Interviewer: The target is an anti-anti-sigma factor from Thermotogae: MFEFKKANDEIGVISLVKRARITGEMSANFRKWQETVDLKSCSTVIVDGNNIEFIDSMGIAALISIYKTVSAKGSDLILVNLSEEIKKLLNTLRLDRLFIIKNCSVVEAIKDLC

The starting binder is a nanobody: DVQLVESGGGLVQAGGSLRLSCAASGFTFDDYKEYWGRQAPGKGREWVSGINLILDTIYYADSVKGRFTISRDNAKNTLYLQMNNLKPEDTALYYCARRDFGFNGKKYWGQGTQVTVSS

Folding the sequences together gives this model.
């Protein structure tokens, strides 16, 4: 369900393979899965929200965990392709202050074009 | 407009010390992090040390822990890097950078200041 791909030696991309809601067991699975990913080797981690239909509090906690991991290494966590609903949720929770959120494609974010 | 200007580089013998400064001007956004990076001849860029101003936390690369100290003078809007016990491997162009958080947060760099450590 979840995928991690290195775009190059410095940039890793987290994405969903297909459209899904990150709720219940899926959010617990996301949290467990991200712990297995070598985030520490990346200077930038991009989370592609293209297939994320919704995310619950445990899924958000997983994003915060990713944020903490990358921050300890001086890396950036960038969220792209988020739906307006998810962006509003993050703003309501005041989490938009912790993340870098961009309205651009993964390719544009990798090239720092947005 | 906005500007980051490094200073304090130079030539120093191994075991010596230097203090780098990065003066920032023109910025008005409050949610950001600042950091020092370096680029050695023939190598890629390496993150060195940073301050996350939202979390009020300081981070160091393993290669510089215990030798380098990052600090900030808020009144002068200036970031510092105190570099002690310098090694030839520390030879690089040192640059400061700033990353704004939030929607469409931008990244800014200075031009860099050269540090050369002789054996």
């Amino acid at each position: 369900m979840f995928e991690f791909k290195k775009a190059n030696d410095e940039i890793g991309v987290i994405s969903l393979v297909k459209r899904a809601r990150i709720t219940g067991e899926m959010s617990a699975n996301f949290r467990k899965w991200q712990e297995t990913v070598d985030l520490k080797s990346c200077s930038t981690v991009i989370v592609d929200g293209n297939n994320i239909e919704f995310i619950d509090s445990m899924g958000i906690a997983a994003l915060i965990s990713i944020y903490k991991t990358v921050s300890a290494k001086g890396s950036d966590l960038i969220l792209v392709n988020l739906s307006e609903e998810i962006k509003k949720l993050l703003n309501t929770l005041r989490l938009d202050r912790l993340f870098i959120i961009k309205n651009c494609s993964v390719v544009e974010a990798i090239k720092d074009l947005c | 407009d906005v500007q980051l200007v490094e200073s304090g580089g130079g030539l120093v013998q191994a075991g010596g010390s230097l203090r780098l400064s990065c003066a920032a001007s023109g910025f008005t956004f409050d949610d950001y992090k600042e950091y020092w990076g370096r680029q050695a001849p023939g190598k890629g860029r390496e993150w060195v040390s940073g301050i996350n101003l939202i979390l009020d936390t300081i981070y160091y690369a393993d290669s510089v822990k215990g030798r380098f100290t990052i600090s900030r003078d808020n009144a002068k809007n200036t970031l510092y890097l105190q570099m002690n016990n310098l090694k030839p491997e520390d030879t690089a162009l040192y640059y400061c950078a700033r990353r704004d958080f939030g929607f469409n947060g931008k990244k800014y760099w200075g031009q860099g200041t050269q540090v050369t450590v002789s054996s």

Where do they meet, numbering each chain sequentially?

Designer: The binder's CDR3 pairs backbone to backbone with the stretch around target I101. CDR2 meets the helix carrying target Y67 and S71, and CDR1 reaches target D76 and R97. All structures and binding effects here come from computation, not experiment.

Interviewer: Does the first step, D31Y with N104M, give better affinity?

Designer: No, far poorer predicted affinity. Binder D31 forms a salt bridge with target R97, and N104 in CDR3 pairs with target I101's backbone. The variant has no reliable placement, and neither change can be blamed alone.

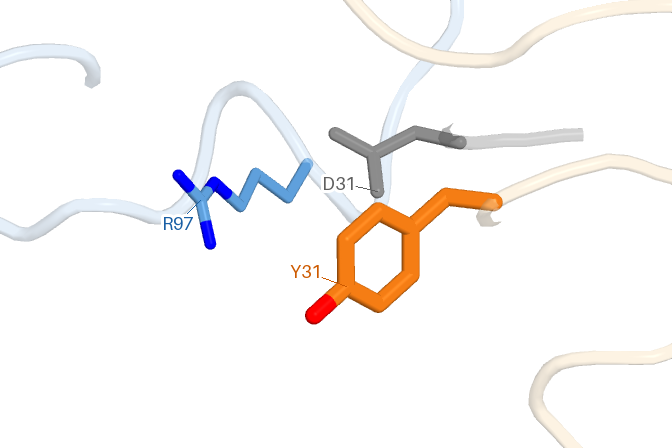
D31Y beside target R97, with the old side chain gray, the new one orange and the target blue. Here and below, any dashes link polar atoms that lie close in one sampled model; a bond that most other predictions lack is treated as absent in the text.

Interviewer: Is D31E an upgrade over the parent, our best design so far?

Designer: No, a predicted downgrade. Glutamate keeps both the packing and the salt bridge with target R97, so the contacts don't explain it.

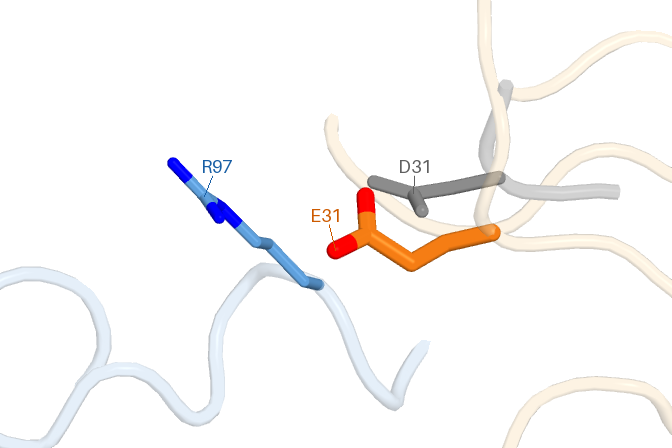
D31E beside target R97.

Interviewer: Do N52D and F103Y favour binding or disfavour it?

Designer: They favour it in the model, and become the parent. In CDR2, D52 keeps the hydrogen bond to target Y67 and adds one to S71; a carboxylate suits those hydroxyls. In CDR3, Y103 still lies against target K87, D96 and I101, and adds a bond to K87's backbone. Either change could be responsible.

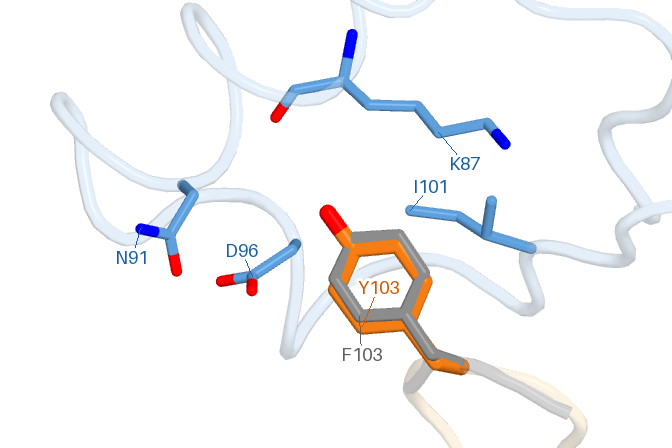
F103Y with target K87, D96 and I101.

Interviewer: Do I54E, Y103R and N104Y improve binding?

Designer: No, predicted binding is far worse, with no dependable pose. In the parent, CDR2's I54 touches target L98 and Y103 touches target I101. Charges may suit those greasy neighbours poorly.

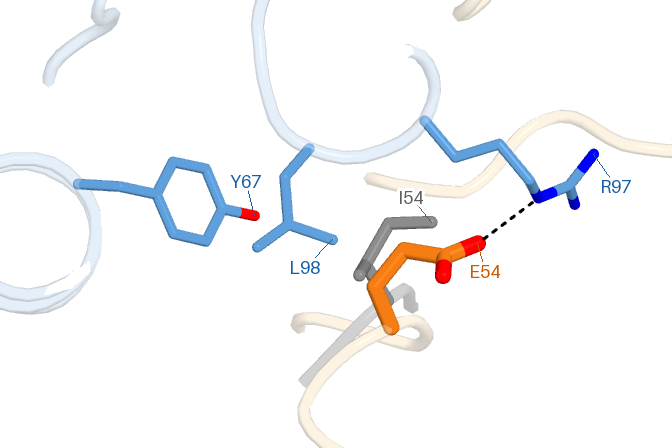
I54E with target Y67, R97 and L98.

Interviewer: With Y103R and G105E, does the binder hold on any differently?

Designer: Yes, it is expected to lose much of its hold, and its placement becomes uncertain. The parent's G105 bonds through its backbone to target K102. Glutamate might complement that lysine, but could also crowd the loop, and Y103R clouds the comparison.

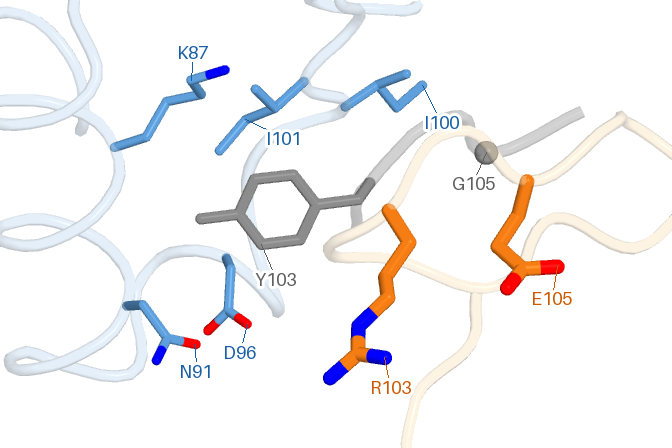
Y103R and G105E with target K87, D96, I100 and I101.

Interviewer: Do I54Y and Y103F give better affinity?

Designer: No, far poorer computed affinity. Y54 still touches target L98, but F103 leaves target K87 and D96, resting on target I101 and N103. Binder D52 also loses its bond to target S71. Perhaps the bulkier residue 54 shifts CDR2.

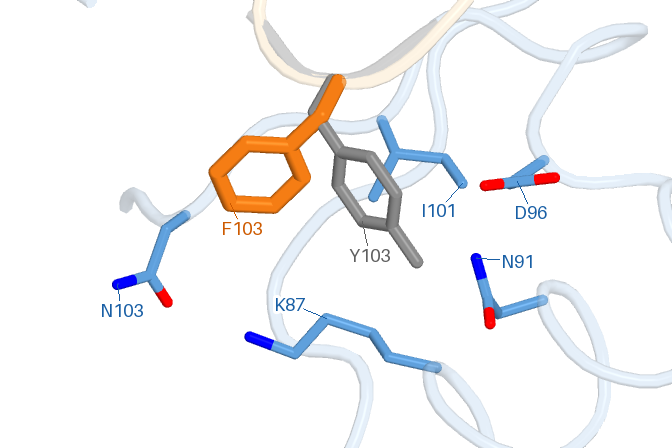
Y103F with target K87, D96, I101 and N103.

Interviewer: Are D31N, K33L and R99Q an upgrade?

Designer: No, a large predicted downgrade, without a trustworthy pose. K33 in CDR1 and R99 in CDR3 both form salt bridges with target D76 in the parent. Removing both positive charges is a plausible cause.

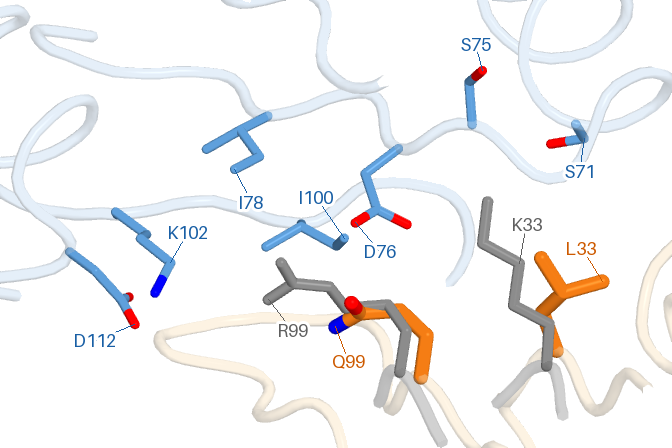
R99Q and K33L with target S75, D76, I100 and K102.

Interviewer: Do I54E, G102Y and N104Q favour binding?

Designer: They strongly disfavour it in the prediction, and no convincing complex emerges. The parent's G102 pairs with the backbone of target F99 and I101, where a ring may not fit. The other changes could disturb the contacts with target L98 and I101.

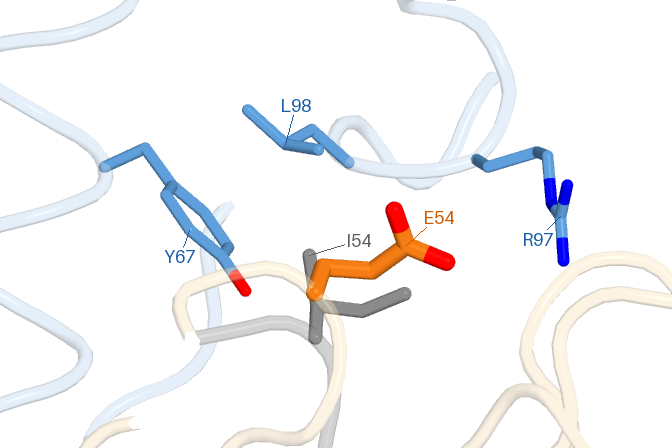
I54E near target Y67, R97 and L98.

Interviewer: Does D31N alone improve binding?

Designer: Yes, predicted binding improves, making this the parent. N31 gives up the salt bridge but still rests against target R97, so this position apparently needs no charge. That also points to K33L or R99Q as the trouble in the earlier step.

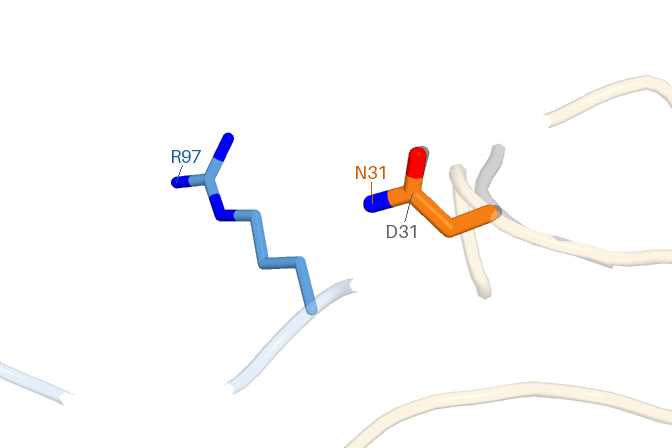
D31N beside target R97.

Interviewer: If we swap in F29S, D100E and F101L, does the hold change?

Designer: Yes, the modelled hold is better, and all three carry forward. Residue 29 in CDR1 makes no lasting contact either way, and residue 100 in CDR3 only grazes target I100. Where F101 touches target Y67, L98, F99 and I100, leucine keeps just I100, while binder I54 picks up packing against target L98. These contacts don't clearly explain the gain.

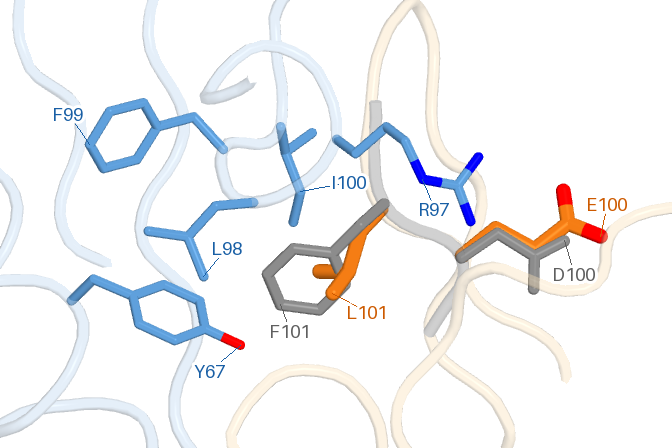
F101L and D100E with target Y67, L98, F99 and I100.

Interviewer: Does K107D give better affinity than the parent has?

Designer: No, poorer predicted affinity. K107 in CDR3 forms a salt bridge with target D76, whereas aspartate puts two negative charges together, probably repelling. Binder G105 also loses its bond to target K102.

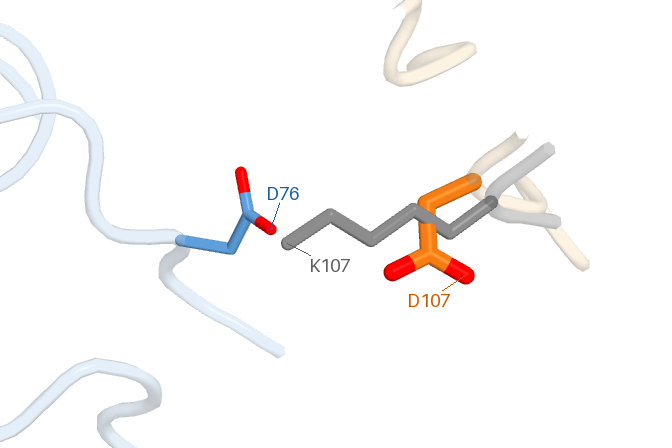
K107D beside target D76.

Interviewer: Is N31S with D52N an upgrade?

Designer: No, a steep computed downgrade. N31 lies against target R97 and, in this parent, bonds to its backbone; serine makes a hydrogen bond to R97 but loses the packing. N52 still bonds to target Y67, but gives up packing there and the bond to target S71. Both changes may cost something.

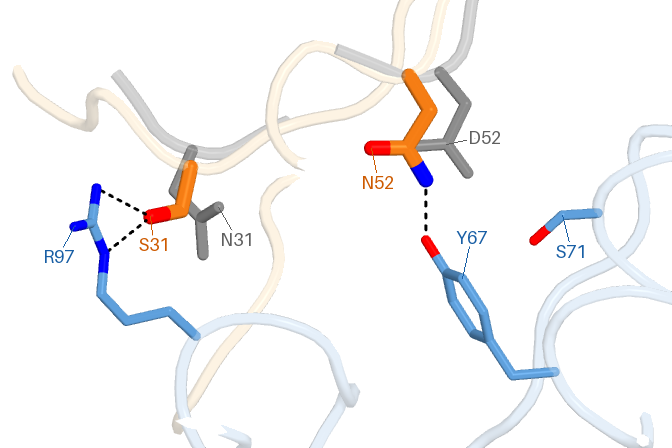
D52N and N31S with target Y67, S71 and R97.

Interviewer: Does Y103V favour binding or disfavour it?

Designer: Neither, the prediction suggests, so the parent stays. Tyrosine presses against target D96 and I101, while valine only brushes them and F99. Binder G105's bond to target K102 goes too. The ring seems dispensable here.

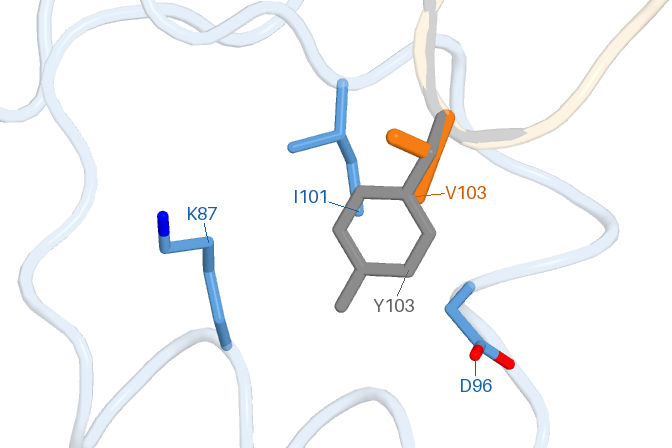
Y103V with target K87, D96 and I101.

Interviewer: Do E100D and G102M improve binding?

Designer: No, they make modelled binding far worse. Residue 100 loses only a glancing touch, but M102 loses the backbone pairing with target F99 and I101. Binder Y103's packing and N31's bond to target R97 also vanish. Methionine probably prevents the close approach that glycine allows.

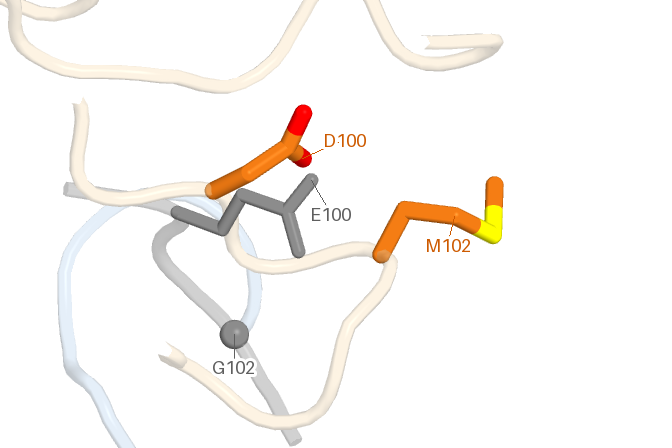
G102M and E100D, with the old binder laid onto the new pose.

Interviewer: With L101R, G102L and N104I, is the hold any different?

Designer: Yes, it is predicted to be far weaker, with no settled pose. In the parent, L101 touches target I100, while G102 and N104 supply the backbone pairing. Added charge and bulk may disrupt that close fit.

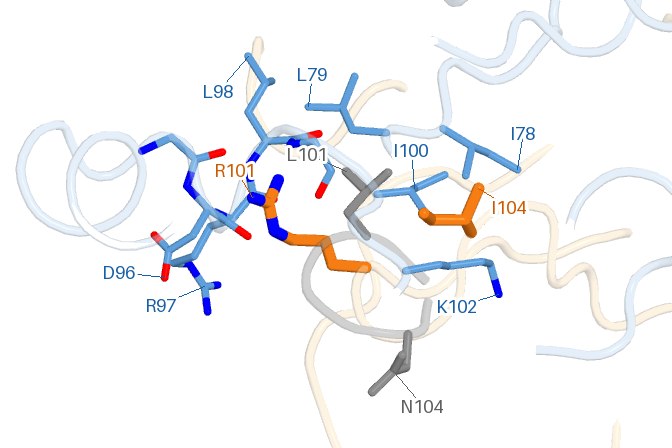
L101R and N104I, laid onto the earlier design's pose, with target F99, I100 and K102.

Interviewer: Do G102S and N104R give better affinity?

Designer: No, poorer expected affinity. The small S102 preserves the pairing and adds a bond to target D96's backbone, but R104 loses target I101. Although binder K33 gains a bond to target S71, D52 loses its own, and the binder's Y103 and G105 let go of target D96 and K102 respectively. Arginine may be the costlier change, but it isn't isolated.

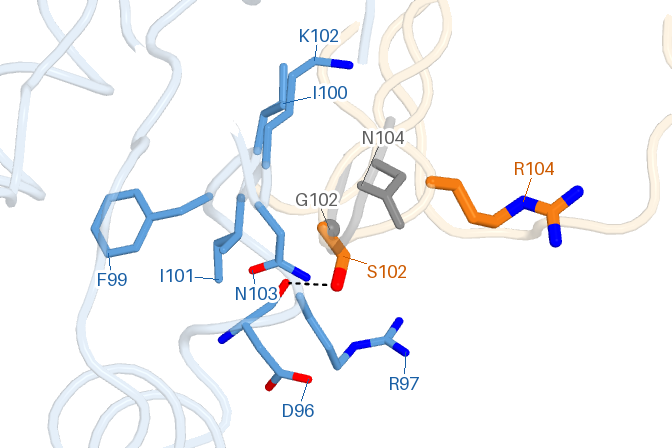
G102S and N104R with target D96, F99, I101 and K102.

Interviewer: Which design comes out best?

Designer: The one carrying F29S, D31N, N52D, D100E, F101L and F103Y, predicted to bind far better than the start: DVQLVESGGGLVQAGGSLRLSCAASGFTSDNYKEYWGRQAPGKGREWVSGIDLILDTIYYADSVKGRFTISRDNAKNTLYLQMNNLKPEDTALYYCARRELGYNGKKYWGQGTQVTVSS

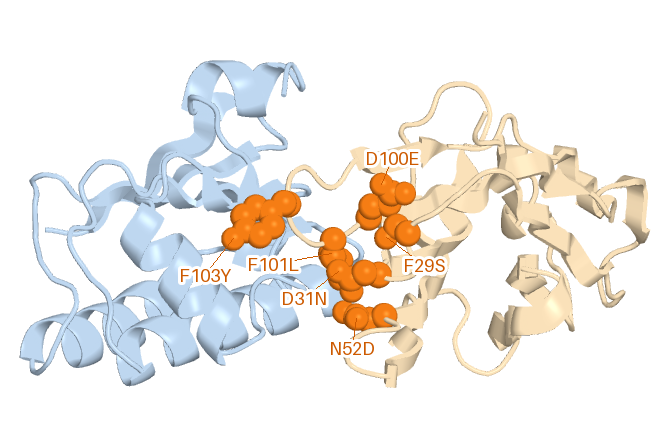
The whole final complex, target pale blue and binder pale orange, with side chains that differ from the start as orange spheres.

Interviewer: What does this target want from a binder?

Designer: The predictions favour a CDR3 whose backbone lies close along target F99 to K102, using binder G102, N104 and G105. They favour positive charges around target D76, from binder K33, R99 and K107, with the clearest evidence for K107. Binder position 31 does best with asparagine against target R97, while neighbouring binder D30 supplies a salt bridge.

Binder D52 appears to suit the hydroxyls of target Y67 and S71, and the binder's W47, I54, L55, Y59 and L101 provide hydrophobic packing. Position 103 accepts tyrosine or valine. The predictions argue against aspartate at 107 and glutamate at 31. Bulk at 102, replacing N104, glutamate at 54 and arginine at 103 also look worth avoiding, though each appears only alongside other changes.